The target is a head decoration protein.

Target sequence: MTPASFSSQTSQPLPSLIAGDFPRVTRLVTIASGAGVLPAGAVLGRIAAGGKFTLSAAASSDGSEAVRAVLAEPVDASLSDVVAVVYLSGEFNAGELTFGAGHSAASAADALRDLSIFL

Starting nanobody binder: QLQLVESGGGLVQAGGSMRLSCAASGTIAELVVGWHRQAPGKQRELVAKIAGDHGRYDDSVKGRFTISRDNTKNTVYLQMNSLKVEDTAVYYCAALDLQNDDKRYWGQGTQVTVSS

This is the structural model for those sequences.
């Protein structure tokens, strides 16, 4: 009798975005059309004109180069604006975050800590 | 506008203890409140933050300082134990309203001097 193994994978620890109990303040924001497919944990910036959010890339010049929030749920904003939940505060596992070009956990840590986002 | 007033600073011998208070003119229950300090010739640095009942600390003070709050008195406390000369600084209370476009409020500061 062969064991049922159609899943094939042994149990693996699920990655956890949340690293601790510091309260998570949430907000609904608009993710700008053209931001593409973003996972939970994407580190977002806010576009100054209009206040929409997109993945924070350090070379941007529209205000979104400054890190501002962590995306709480996956989105696909490739072709349209998407309303999504973000975290404005909390403790997160740095290895579970997705940074835009030019940012890293090390380079963004101080700016995120100023917002009460701790890595 | 929310006003913050620090008190409790002064002169203390190394190894001693001191408690700072930050009294707010309005409710702080929904705010992130913290203590920062600025030593002579240095940049202002975060010491501790509290949201709800959860405090976080800079590594330099962890285990020696405790942040707490009393929402019925709209007051945040910083209990400072095992004080060192390098803790000498002006201590500032700050509040951050994440639900209102990250508005920040600062107190005017209280001097803490630790003598050897």
């Amino acid at each position: 009798m062969t064991p049922a193994s159609f899943s094939s994978q042994t149990s693996q620890p699920l990655p956890s975005l949340i690293a601790g109990d510091f309260p998570r303040v949430t907000r609904l924001v608009t993710i700008a059309s053209g931001a593409g497919v973003l996972p939970a944990g994407a580190v977002l910036g806010r576009i100054a004109a209009g206040g929409k959010f997109t993945l924070s890339a350090a070379a941007s010049s529209d205000g979104s180069e400054a890190v501002r929030a962590v995306l709480a749920e996956p989105v696909d904003a490739s072709l349209s604006d998407v309303v999504a939940v973000v975290y404005l505060s909390g403790e997160f596992n740095a290895g579970e975050l997705t940074f835009g070009a030019g940012h890293s956990a090390a380079s963004a840590a101080d700016a995120l800590r100023d917002l009460s986002i701790f890595l | 506008q929310l006003q913050l007033v620090e008190s409790g600073g002064g002169l203390v011998q190394a190894g001693g203890s001191m408690r700072l208070s930050c009294a707010a003119s309005g409710t702080i229950a929904e705010l992130v409140v913290g203590w920062h300090r600025q030593a002579p010739g240095k940049q202002r640095e975060l010491v501790a933050k509290i949201a709800g009942d959860h405090g976080r600390y800079d590594d330099s003070v962890k285990g020696r300082f405790t942040i707490s709050r009393d929402n019925t008195k709209n007051t945040v406390y910083l209990q400072m134990n095992s004080l060192k000369v390098e803790d000498t600084a002006v201590y500032y209370c700050a509040a951050l309203d994440l639900q209102n476009d990250d508005k920040r409020y600062w107190g005017q500061g209280t001097q803490v001097t630790v003598s050897s």

Nothing here has been measured: all structures and outcomes are computed predictions.

Relative to the parent, the best design so far, the binder replacement Arg56Ala is predicted to disfavor complex formation. Arg56, in CDR2, lies against the target's Phe22, Glu91 and Phe118 and forms a salt bridge with Glu91. The alanine variant cannot be placed reliably on the target, perhaps because a methyl group is too small to cover this patch.

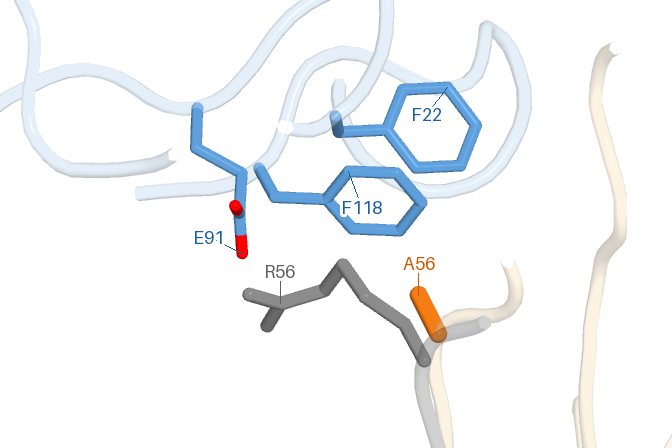
Arg56Ala, with the old side chain in gray, the new one in orange, and target residues Phe22, Glu91 and Phe118 in blue. Only one of the repeated predictions is pictured each time, with dashes for its possible hydrogen bonds; the text counts only contacts that most of the models share.

The Gly52His replacement reduces predicted affinity. Gly52, in CDR2, makes no lasting contact with the target, and the variant's binding mode is uncertain, so contacts do not explain the loss.

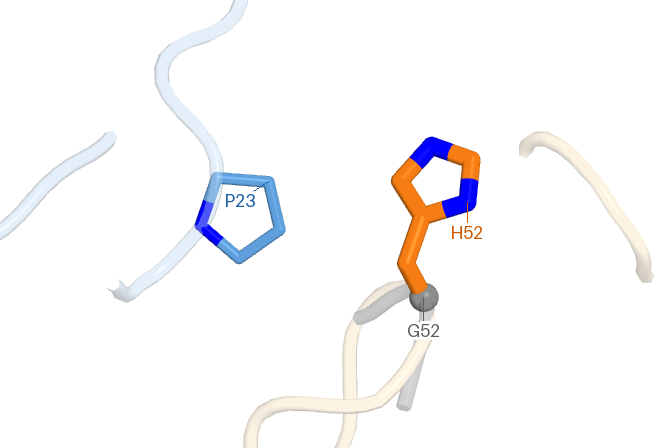
Gly52His, overlaid on the parent's pose near target Pro23.

With Arg56Ser on the binder, predicted binding is down against the parent. Arginine's contacts give way to an unresolved interface. Serine can form hydrogen bonds but, like alanine, probably lacks the bulk to reach the target's Phe22 and Phe118.

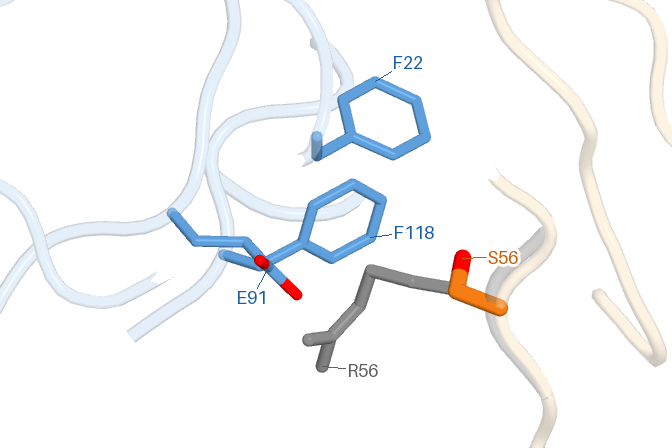
Arg56Ser, overlaid on the parent's pose beside target Phe22, Glu91 and Phe118.

There is reason to expect that Val32Leu makes binding weaker. Val32, in CDR1, only grazes the target's Phe22 and Ser116. Leucine yields no dependable model of the complex, suggesting that a light contact need not mean room for a longer side chain.

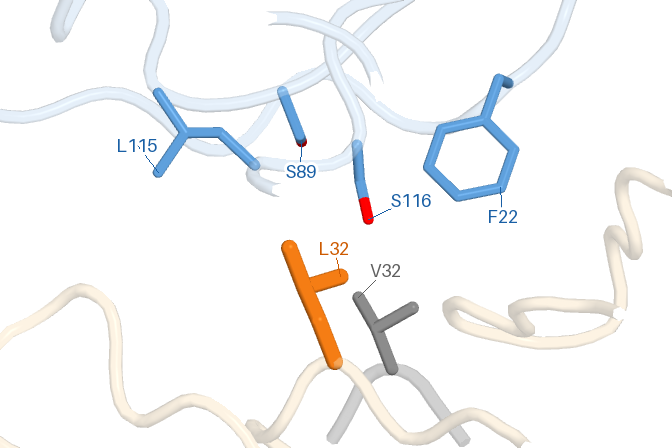
Val32Leu among target Phe22, Ser89, Leu115 and Ser116.

Leu98Trp may render the binder less potent than the parent, according to the prediction. Leu98, in CDR3, rests on the target's Val25 and Leu88, while its backbone hydrogen-bonds to target Arg27. No clear arrangement emerges with tryptophan, whose broad, rigid ring may fit this hydrophobic spot poorly.

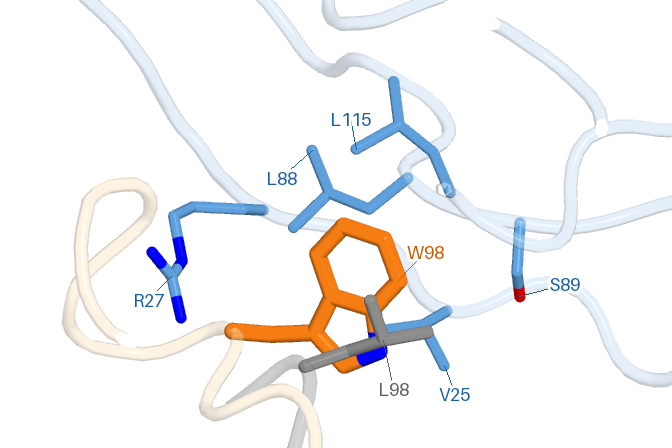
Leu98Trp beside target Val25, Arg27 and Leu88.

Relative to the parent, Leu98Ile seems to disfavor the modelled complex. Whether leucine's contacts survive is unclear, since the variant cannot be positioned with confidence. Isoleucine is the same size but branches nearer the backbone, so shape appears to matter here as well as hydrophobicity.

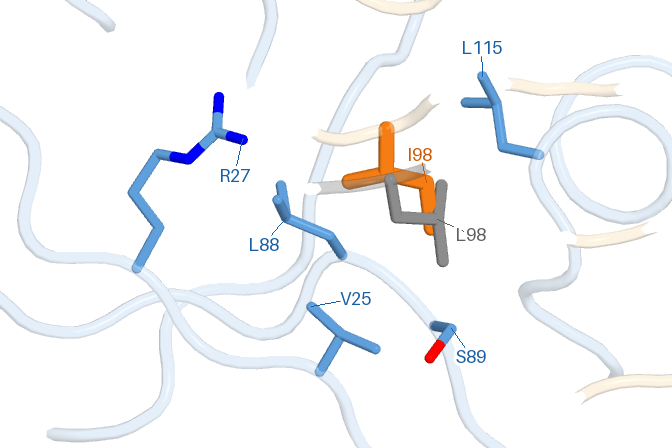
Leu98Ile beside target Val25, Arg27 and Leu88.

The Gln99Asp replacement lowers computed affinity. Gln99, in CDR3, hydrogen-bonds to target Arg27 through its backbone. Aspartate might seem a natural partner for that arginine, yet it gives no trustworthy complex. One possibility is that changing the side chain disturbs the loop shape that presents the backbone.

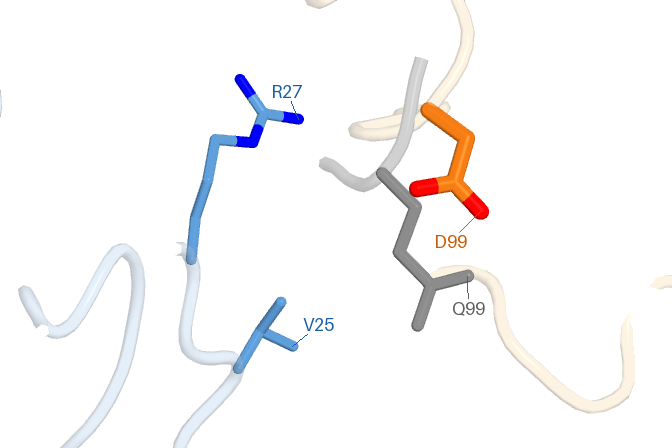
Gln99Asp, overlaid on the parent's pose near target Val25 and Arg27.

With Gln99Trp, modelled binding also falls below the parent's. Tryptophan could in principle keep the backbone bond to target Arg27, but the variant's placement is doubtful, and the cause remains open.

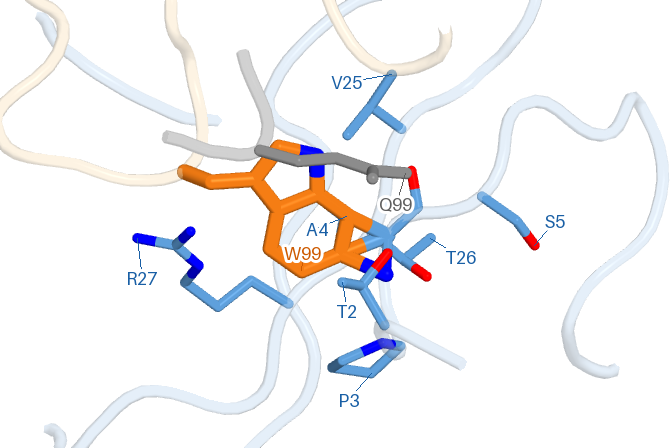
Gln99Trp with target Thr2 through Ser5 and Val25 through Arg27.

His54Phe can be expected to make binding stronger. Both residues at this CDR2 position sit against the target's Asp21, Phe22 and Pro23. The less polar ring may suit the target's phenylalanine and proline in this parent, although the unchanged partners offer no firm explanation. His54Phe is carried forward.

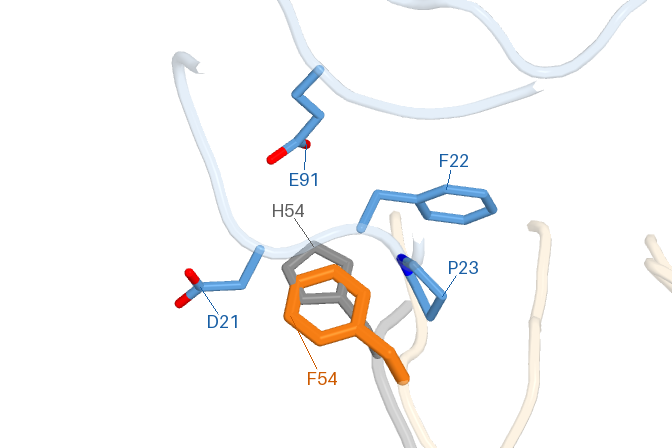
His54Phe beside target Asp21, Phe22 and Pro23.

Gln99Trp, tried on the new parent, is predicted to render the binder less potent. A complex with a backbone bond to target Arg27 again becomes an uncertain one, so the change in CDR2 does not appear to make tryptophan acceptable.

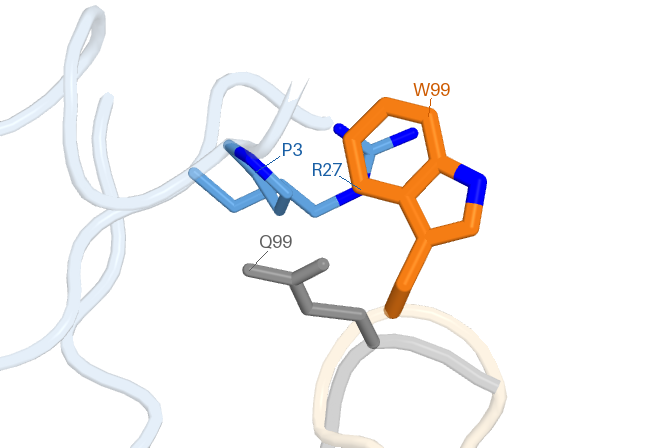
Gln99Trp near target Pro3 and Arg27.

Relative to the parent, Val32Thr is predicted to strongly disfavor complex formation. Valine brushes the target's Phe22 and Ser116, whereas the threonine variant has no convincing placement. Such slight contacts hardly explain so large a loss. Threonine nearly matches valine's shape, which points to its hydroxyl being unwelcome, possibly within the binder's own fold.

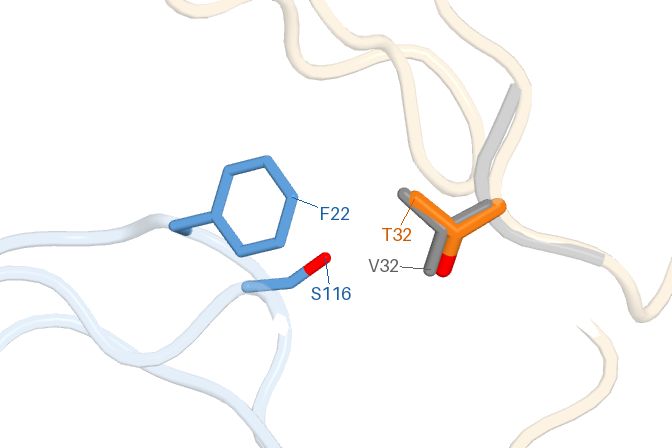
Val32Thr near target Phe22 and Ser116.

The Leu98His replacement reduces expected affinity. Leucine's fit against the target's Val25 and Leu88 is exchanged for a poorly defined interface. A flat, polar ring is probably a bad match for those aliphatic side chains.

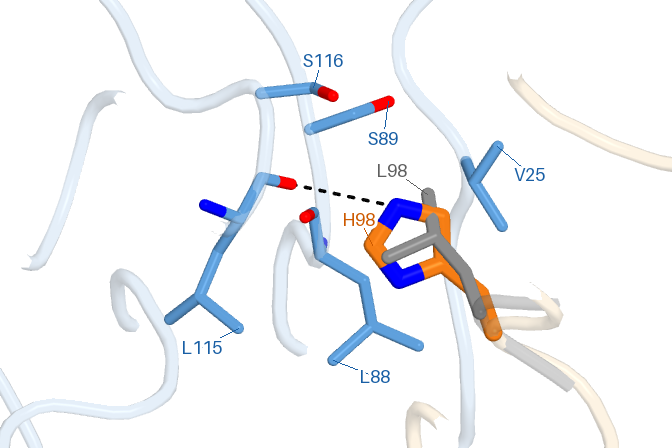
Leu98His among target Val25, Leu88 and Leu115.

With Ala51Leu on the binder, computed binding is up against the parent. This CDR2 position touches the target's Phe22 and Pro23 both before and after, but leucine plausibly buries more of their nonpolar surface. Ala51Leu joins His54Phe in the parent.

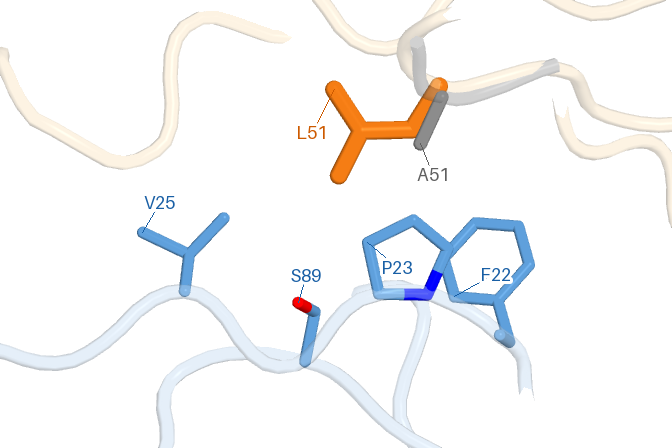
Ala51Leu beside target Phe22, Pro23, Val25 and Ser89.

There is reason to expect that Leu51Asp makes binding much weaker. Leucine covers the target's Phe22 and Pro23, while the aspartate variant finds no reliable seat. Burying a charge against these rings would strip it of water with little compensation, which likely accounts for the drop.

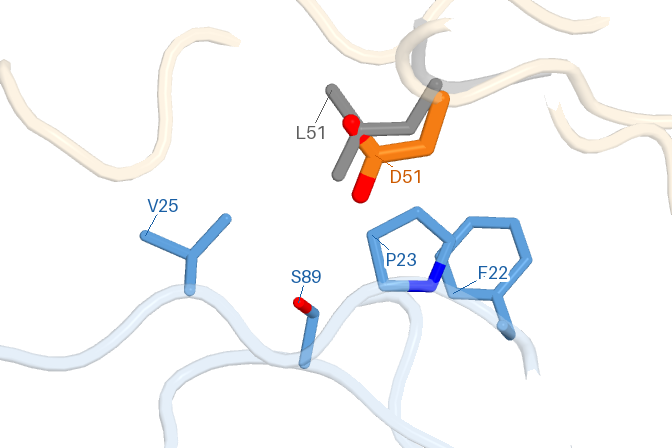
Leu51Asp, overlaid on the parent's pose beside target Phe22 and Pro23.

Lys49Gln may leave the binder less potent than the parent, as modelled. Lys49, in CDR2, hydrogen-bonds to the backbone of the target's helical residues Arg113 and Asp114, and to target Ser116. Glutamine merely skims these three and target Phe118. Shorter and uncharged, it probably cannot stand in for an ammonium group that serves several acceptors at once.

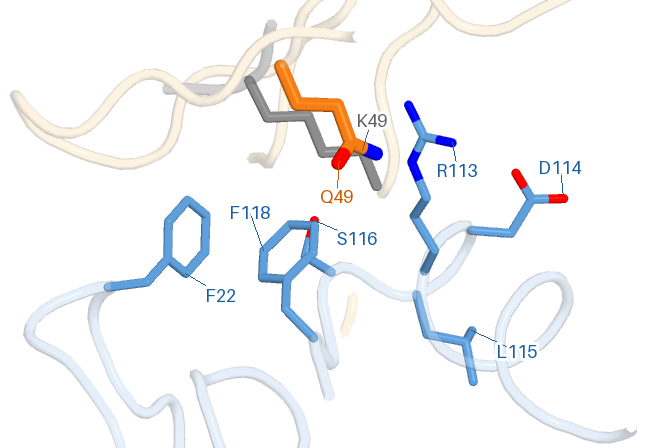
Lys49Gln facing target Arg113, Asp114, Ser116 and Phe118.

Relative to the parent, Val32Gln seems to disfavor the predicted complex heavily. Valine now just reaches target Ser116, and glutamine's contacts cannot be established. Glutamine is both longer and more polar, two properties that the earlier trials suggest this position tolerates badly.

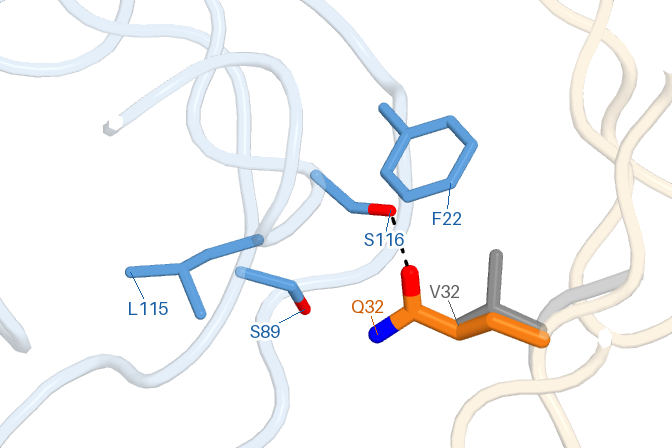
Val32Gln among target Phe22, Ser89, Leu115 and Ser116.

The Arg56Ile replacement enhances predicted affinity. Isoleucine keeps arginine's contact with the target's Phe22, Glu91 and Phe118 but gives up the salt bridge. Read alongside the alanine and serine trials, this suggests that nonpolar bulk against the two aromatic rings matters more than charge, although those trials used an earlier parent. Arg56Ile is carried forward.

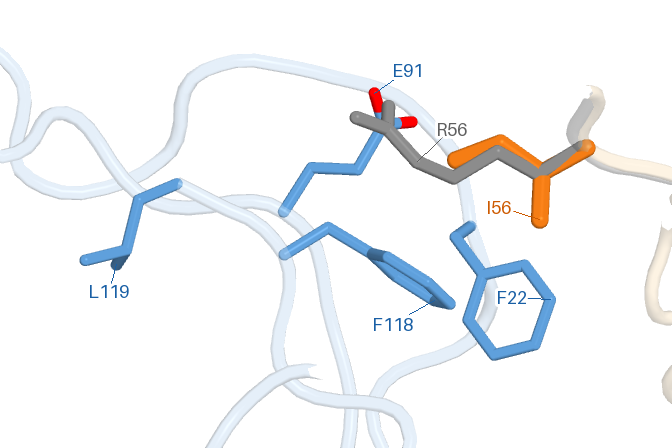
Arg56Ile beside target Phe22, Glu91 and Phe118.

With Phe54His, predicted binding is about level with the parent's. Phenylalanine now lies against the target's Asp21 and Pro23, and histidine touches these plus target Phe22. Elsewhere, binder Asp101 gains a salt bridge with target Arg46. Phenylalanine's earlier advantage may depend on its neighbors at binder positions 51 and 56, or the new bridge may offset its loss. The parent keeps Phe54.

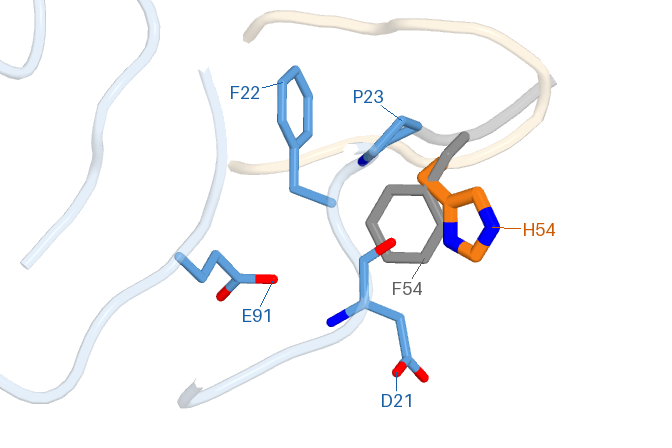
Phe54His beside target Asp21, Phe22 and Pro23.

The best design overall carries Ala51Leu, His54Phe and Arg56Ile, all in CDR2. It ranks far above the start in predicted binding, and its interface is modelled with moderate confidence.

Final sequence: QLQLVESGGGLVQAGGSMRLSCAASGTIAELVVGWHRQAPGKQRELVAKILGDFGIYDDSVKGRFTISRDNTKNTVYLQMNSLKVEDTAVYYCAALDLQNDDKRYWGQGTQVTVSS

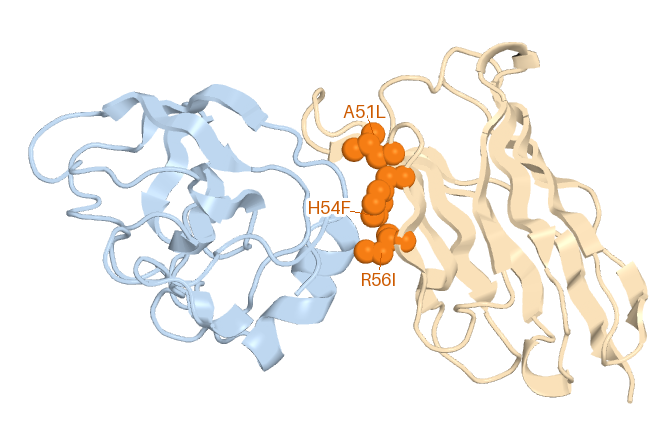
The final complex, with the target in pale blue, the binder in pale orange, and the side chains from Ala51Leu, His54Phe and Arg56Ile as orange spheres.

The predictions favor a binder that covers the target's Phe22, Pro23 and Phe118 with substantial nonpolar side chains: leucine at position 51 and isoleucine at 56, beside a ring at 54, where phenylalanine and histidine end up comparable. In CDR3, they favor leucine at 98 against target Val25 and Leu88, with its backbone bonded to target Arg27, and glutamine retained at 99. In CDR1, valine is preferred at 32, next to target Ser116.

Around the target's helix, the favored contacts are largely polar, with binder Lys49 and Arg104 donating hydrogen bonds to its backbone. In the final model, binder Asp58 pairs with target Arg113, and binder Asp101 and Asp102 with target Arg68 in a loop, while binder Leu46 and Leu96 lean on target Arg113 and Leu115, respectively. Of these binder residues, only Lys49 is tested by a trial.

The predictions argue against very small side chains at binder position 56, a negative charge at 51, glutamine at 49, longer or more polar residues at 32, rings or branching near the backbone at 98, and aspartate or tryptophan at 99.